# Substitutions in a minibinder against a Desulfovibrio VWFA domain

The target was a VWFA domain-containing protein from Desulfovibrio desulfuricans, possibly just one domain of it. The site for the 68-residue minibinder was a target β-strand, which paired with the binder's first strand, together with the surrounding helices and loops.

Target sequence: MRHGQPVPVMFDIRASGGTPLAGALWWVLQTMLPLKEQRKMILVITDGMPDNPLAANNAIGAAQKLGFEVYGLGIRDEHITRLLPHTSKVVNDLSELVPAMFAMLQAALLKGGEV

Starting binder: MVLLLVIPVSDDDDDDDDDGKKLRLIVYIIVADKNGIRRKRFEVEIDIDNIDDGLRSLVYRALDFAKN

All structures were computer models, and the binding outcomes were predicted from them rather than measured. Each mutant was compared with the parent sequence, meaning the best design up to that point, and every substitution was in the binder.

## 1. Leu3Ile

Leu3, in the binder's first strand, lay against target Ile45 and shared a backbone hydrogen bond with it. The predicted effect of Leu3Ile was better target engagement, and it was carried forward.

Ile3 made the same contacts, so they did not explain the gain. Possibly the β-branched isoleucine favored the extended backbone needed for pairing.

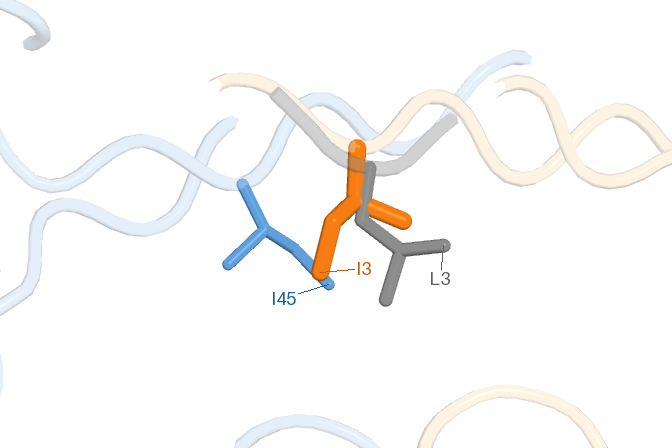
Leu3Ile beside target Ile45, with the old side chain in gray, the new one in orange and the target residue in blue. Only one of the repeated predictions is pictured each time, with dashes for its possible hydrogen bonds; the text follows the consensus of the predictions, so the two can differ.

## 2. Val6Ala and Ile7Leu

Further along that strand, Val6 touched target Val28, Met32 and Ile42, while Ile7 paired with the backbone of target Met41. Here Val6Ala and Ile7Leu lowered predicted binding, and the parent sequence stayed.

Leu7 added side-chain contact with Met41, but Ala6 fell short of Ile42 and binder Leu5 lost target Leu105. Poorer packing may have been responsible, though neither substitution could be blamed alone.

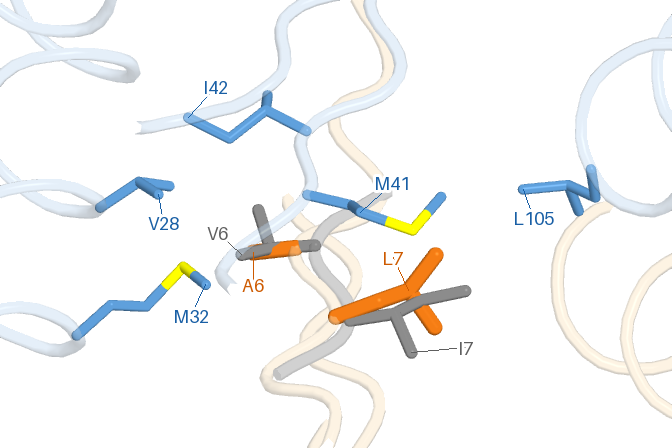
Val6Ala and Ile7Leu with target Val28, Met32, Met41, Ile42 and Leu105.

## 3. Leu4Gln and Leu25Ile

Leu4 in the first strand nestled among target Ala24, Leu25 and Val44, and the binder's own Leu25, in its second strand, touched target Leu109. With Leu4Gln and Leu25Ile in place, the binder was predicted to fall far below the parent sequence, and both were dropped.

The binder shifted on the target. Gln4 only grazed target Met41, and Ile25 had no consistent partner. Putting a polar amide into a hydrophobic patch was the likelier cause, although it was not tested separately.

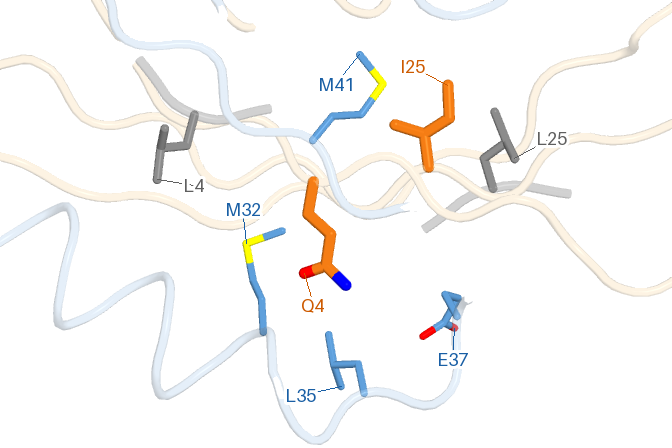
Leu4Gln and Leu25Ile, with the old binder overlaid on the new pose, near target Met32, Leu35, Glu37 and Met41.

## 4. Val9Ile and Ile51Ala

Val9, ending the first strand, paired with the backbone of target Arg39, and Ile51 in the binder's helix touched target Leu110. The mutant carrying Val9Ile and Ile51Ala outperformed the parent sequence in predicted binding and replaced it.

Ile9 kept the hydrogen bond and also rested against target Arg39 and Leu109, whereas Ala51 hardly reached Leu110. The extra packing at position 9 plausibly helped, but the gain belonged to the pair.

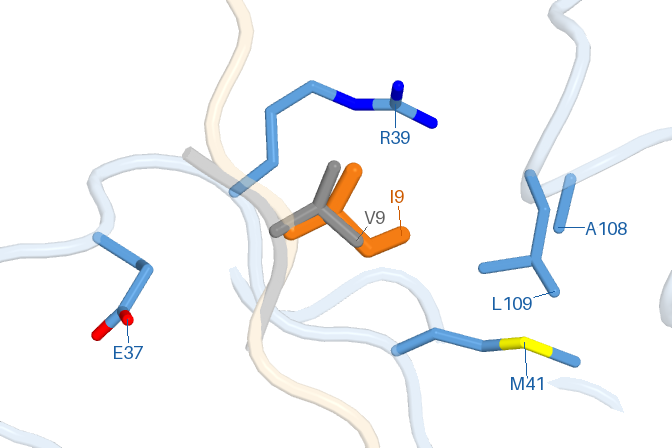
Val9Ile among target Glu37, Arg39, Met41, Ala108 and Leu109.

## 5. Asp52Phe and Arg56Val

In the binder's helix, Asp52 leaned on target Phe102, which Arg56 only brushed. Asp52Phe and Arg56Val left the predicted hold on the target about as it was, and were not kept.

Both new side chains contacted Phe102, so making this part of the helix more hydrophobic apparently offered little.

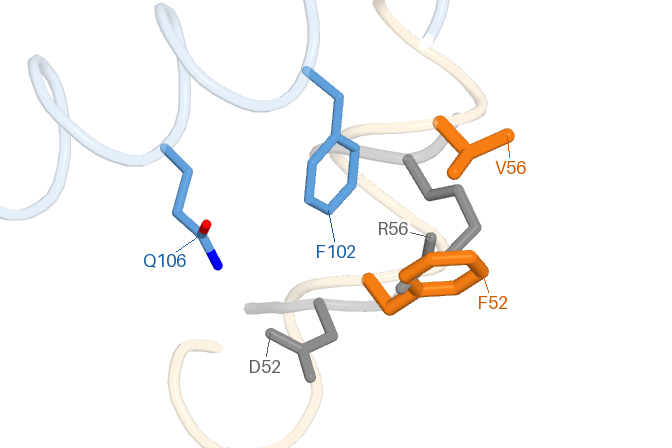
Asp52Phe and Arg56Val beside target Phe102 and Gln106.

## 6. Leu55Ile

Leu55, also in the helix, sat against target Phe102 and Gln106. The effect of Leu55Ile on modeled engagement was negligible, so leucine remained.

Ile55 added target Leu105, and binder Ala51 and Arg56 settled against target Leu110 and Phe102, respectively. Isoleucine's lower helix propensity may have offset these additions.

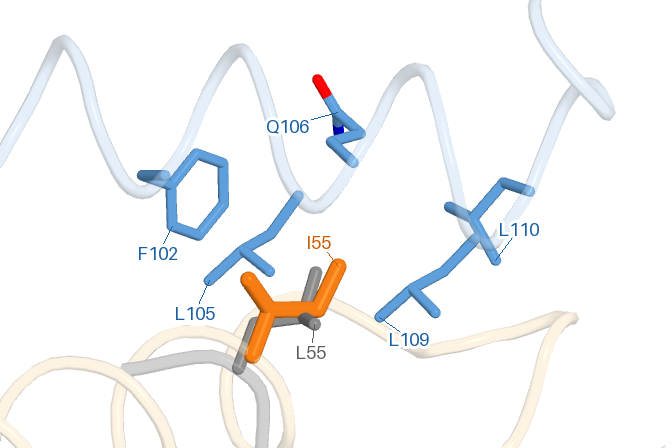
Leu55Ile with target Phe102, Leu105, Gln106, Leu109 and Leu110.

## 7. Val2Met and Leu63Val

Val2 began the first strand against target Leu21, while Leu63 in the helix touched target Leu97 and Met101. Here Val2Met and Leu63Val kept predicted binding roughly steady, and neither was adopted.

The longer Met2 also reached target Thr19 and Ala24, while the shorter Val63 lost Leu97. The changes may have canceled out, or neither may have mattered much.

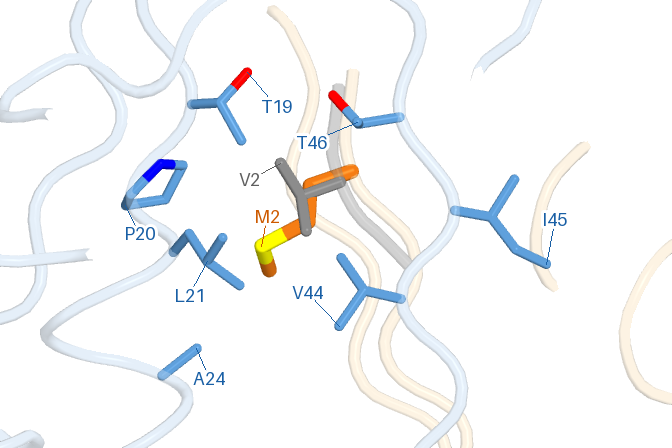
Val2Met near target Thr19, Leu21, Ala24 and Val44.

## 8. Leu55Asp

This mutant changed the helix's Leu55, still in contact with target Phe102 and Gln106. With Leu55Asp in place, the binder was predicted to underperform the parent sequence, which was retained.

Asp55 kept only Phe102, and binder Leu5 lost target Leu105, though some contacts formed elsewhere. A short, charged residue that is poor at forming helices probably suited this largely hydrophobic surface badly.

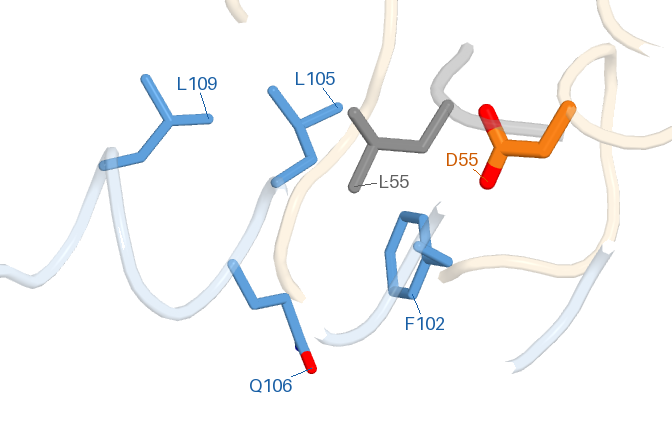
Leu55Asp facing target Phe102, Leu105, Gln106 and Leu109.

## 9. Val6Ala and Pro8Gly

In the first strand, Val6 contacted target Val28, Met32 and Ile42, and Pro8 contacted target Leu35 and Glu37. The binder carrying Val6Ala and Pro8Gly did better in predicted binding and became the parent sequence.

Ala6 again lost Ile42, and Gly8 made only glancing contacts. However, binder Ile7, Ile26 and Tyr28 gained packing against target Met41, Leu35 and Trp27, respectively. Proline fits β-strands poorly, so its removal may have let the sheet settle. Val6Ala had also appeared in a losing pair, which pointed toward Pro8Gly without isolating it.

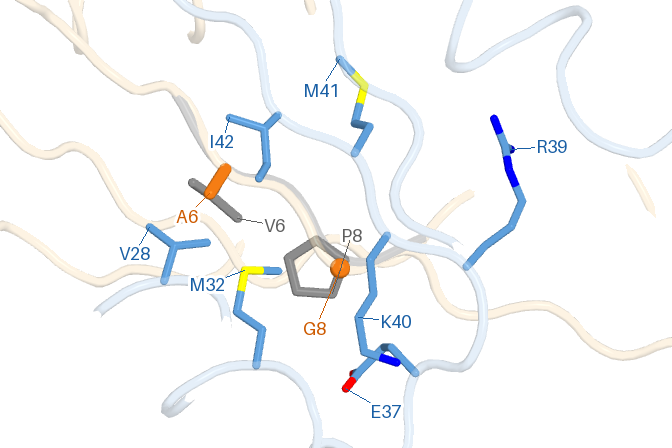
Val6Ala and Pro8Gly with target Val28, Met32, Glu37, Arg39, Lys40 and Ile42.

## 10. Ile26Lys and Leu55Ile

Ile26 in the second strand lay against target Leu35 and Glu37, and Leu55 in the helix against target Phe102 and Gln106. Ile26Lys and Leu55Ile left the modeled grip essentially unchanged and were set aside.

Lys26 kept both partners and formed a salt bridge with Glu37, while Ile55 again reached target Leu105. The charge pair may have repaid little more than the cost of shedding water.

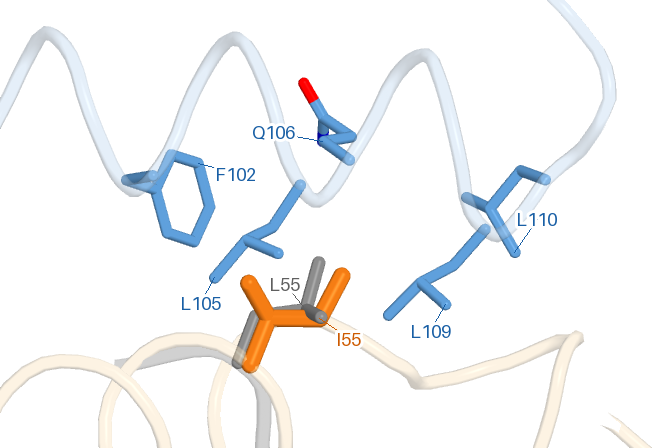
Leu55Ile alongside target Phe102, Leu105 and Gln106.

## 11. Ile7Lys and Leu23Tyr

Ile7 paired with target Met41, and its side chain touched both that residue and target Leu109. Leu23 in the second strand also met Leu109. The predicted effect of Ile7Lys and Leu23Tyr was sharply reduced engagement, and the pair was discarded.

Tyr23 held on to Leu109, but binder Lys7, Ile9 and Leu25 all lost it. The charge probably disrupted this hydrophobic cluster, though the bulkier tyrosine could have contributed.

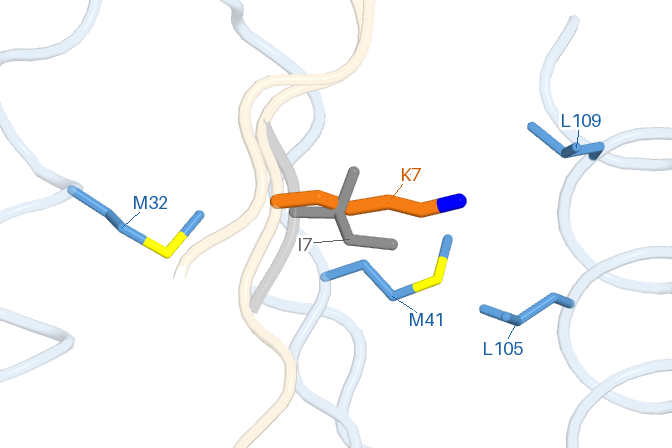
Ile7Lys with target Met32, Met41, Leu105 and Leu109.

## 12. Tyr28Trp and Leu55Pro

Tyr28 in the second strand covered target Trp27, Thr31 and Met32, while Leu55 touched target Phe102 and Gln106. Here Tyr28Trp and Leu55Pro weakened computed binding, so the parent sequence stood.

Trp28 lost Met32. Pro55 kept its partners and added target Leu105, but binder Leu58 and Tyr60 came away from target Leu105 and Val98. Proline lacks a backbone NH and may have distorted the helix, although either substitution could have been costly.

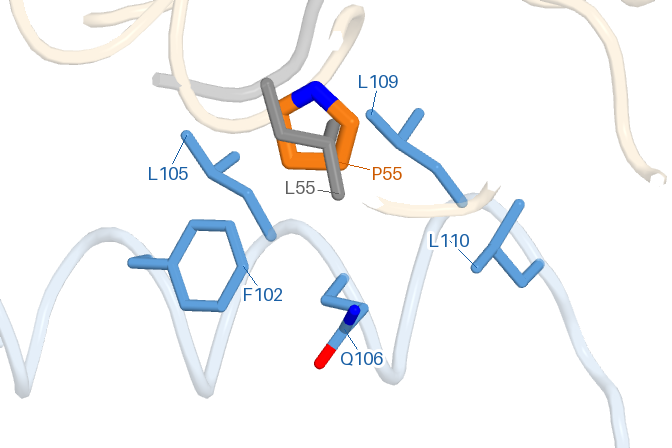
Leu55Pro near target Phe102, Leu105, Gln106 and Leu109.

## 13. Ile7Leu and Ala32Val

Ile7 contacted target Met41 and Leu109, and Ala32 in the second strand touched target Pro20. With Ile7Leu and Ala32Val in place, the binder appeared in the model to match the parent sequence, which stayed.

Both new residues kept the old partners, suggesting that these positions tolerated conservative hydrophobic changes.

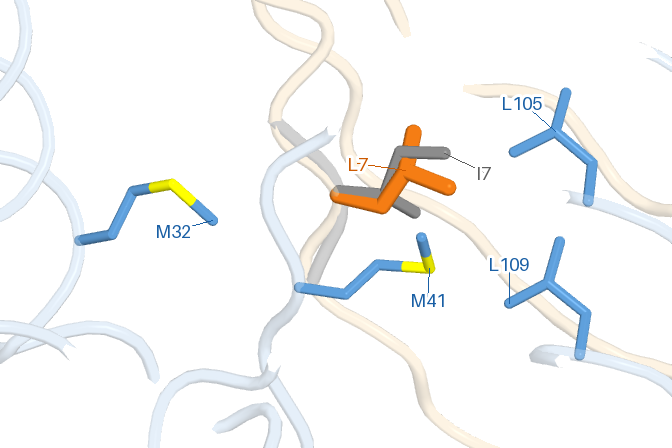
Ile7Leu among target Met32, Met41, Leu105 and Leu109.

## 14. Ala6Lys

Ala6 pointed from the first strand toward Val28 and Met32 on a target helix. The binder carrying Ala6Lys fell far behind the parent sequence in predicted binding and was rejected.

Lys6 touched target Val28, Leu35 and Phe68 and hydrogen bonded to the backbone of target Leu33. Meanwhile, its neighbors Leu5 and Ile7 lost target Leu105 and Leu109. Fitting a long, charged side chain into this nonpolar space likely cost more than the new contacts returned.

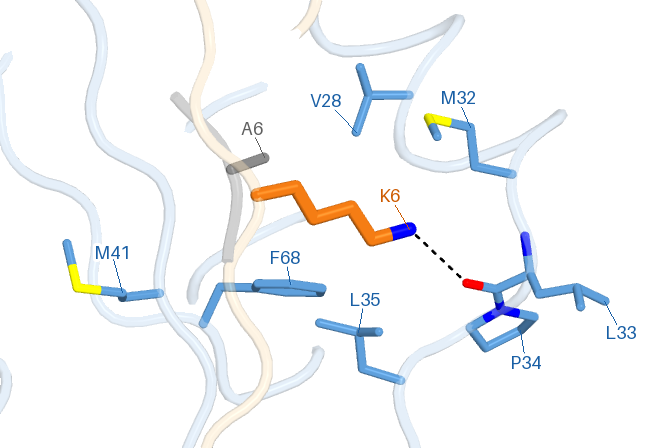
Ala6Lys with target Val28, Met32, Leu33, Leu35 and Phe68.

## 15. Ile7Glu

The side chain of Ile7 still rested on target Met41 and Leu109. Ile7Glu left the predicted hold looser than that of the parent sequence, so isoleucine stayed.

Glu7 retained the backbone hydrogen bond and the Leu109 contact but stopped packing against Met41, and binder Leu25 lost Leu109. Together with the lysine and leucine mutants, this suggested a preference for a hydrophobic residue over either charge.

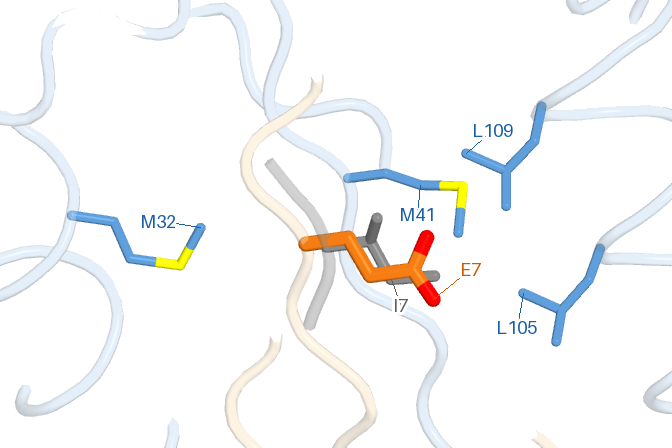
Ile7Glu beside target Met32, Met41, Leu105 and Leu109.

## 16. Ser10Asn and Asp52Thr

Ser10, in the loop after the first strand, hydrogen bonded to target Glu37, and Asp52 in the helix touched target Phe102. Ser10Asn and Asp52Thr had little effect on predicted engagement and were not carried forward.

Asn10 only skimmed target Lys36 and Glu37, while Thr52 kept Phe102. The lost hydrogen bond seemed to have been worth little.

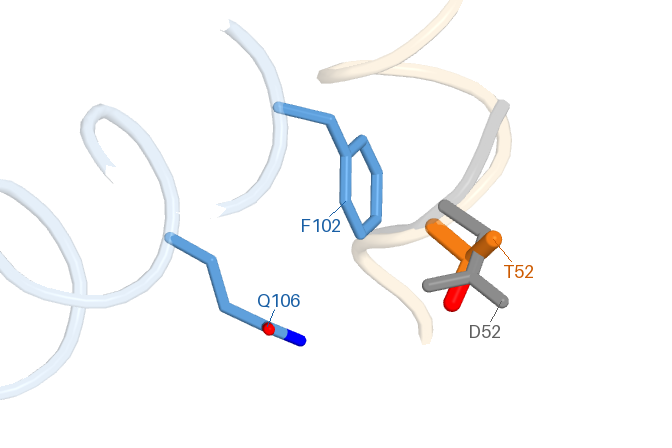
Asp52Thr next to target Phe102 and Gln106.

## 17. Ser10Glu

This substitution replaced only the loop's Ser10, the hydrogen-bond partner of target Glu37. Here Ser10Glu held predicted binding about level, and serine was retained.

Glu10 placed a negative charge near that of Glu37 without an evident penalty, perhaps because water and loop flexibility softened the repulsion.

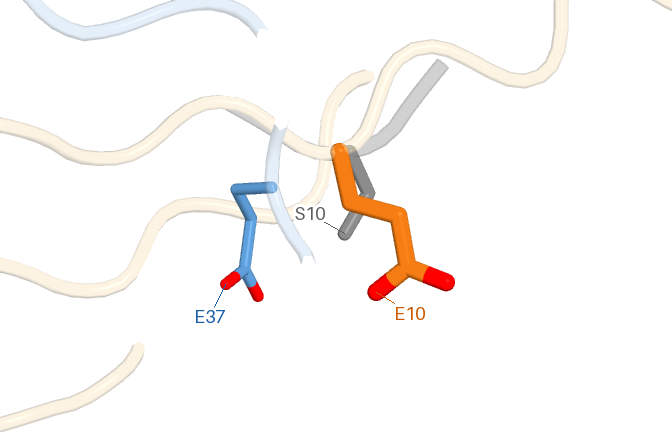
Ser10Glu near target Glu37.

## The final design and what the predictions favored

The best design carried Leu3Ile, Val6Ala, Pro8Gly, Val9Ile and Ile51Ala. It was predicted to bind far better than the starting binder, with a confidently modeled interface.

Final binder: MVILLAIGISDDDDDDDDDGKKLRLIVYIIVADKNGIRRKRFEVEIDIDNADDGLRSLVYRALDFAKN

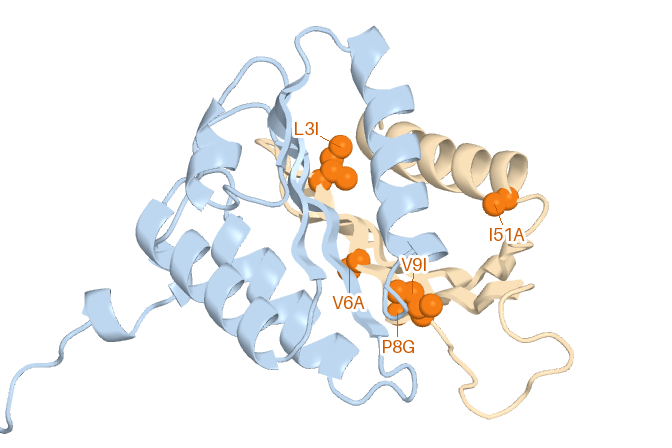
The final complex, with the target in pale blue, the binder in pale orange and side chains that differ from the start as orange spheres.

The predictions favored a first strand whose positions 3, 5, 7 and 9 paired with the backbone of target Ile45, Leu43, Met41 and Arg39. Every improved mutant included a change in this strand. The best design had isoleucine or leucine at all four positions, with binder Ile7, Ile9, Leu23 and Leu25 gathered around target Leu109. On the strand's other face, it kept a hydrophobic leucine at 4, a small nonpolar residue at 6 and glycine in place of proline at 8.

The binder's second strand and helix covered the flanking target helices, with Tyr28 and Ile30 against target Trp27, and position 55 against target Phe102. Leucine and isoleucine served about equally at 55. Extra hydrophobicity at 52 and 56, a salt bridge from 26 and changes at loop position 10 brought no predicted gain.

The clearest thing to avoid was charge at the hydrophobic positions 6, 7 and 55, where single substitutions each reduced predicted binding. A polar residue at 4 and proline in the helix also looked unfavorable, although that evidence came only from paired substitutions.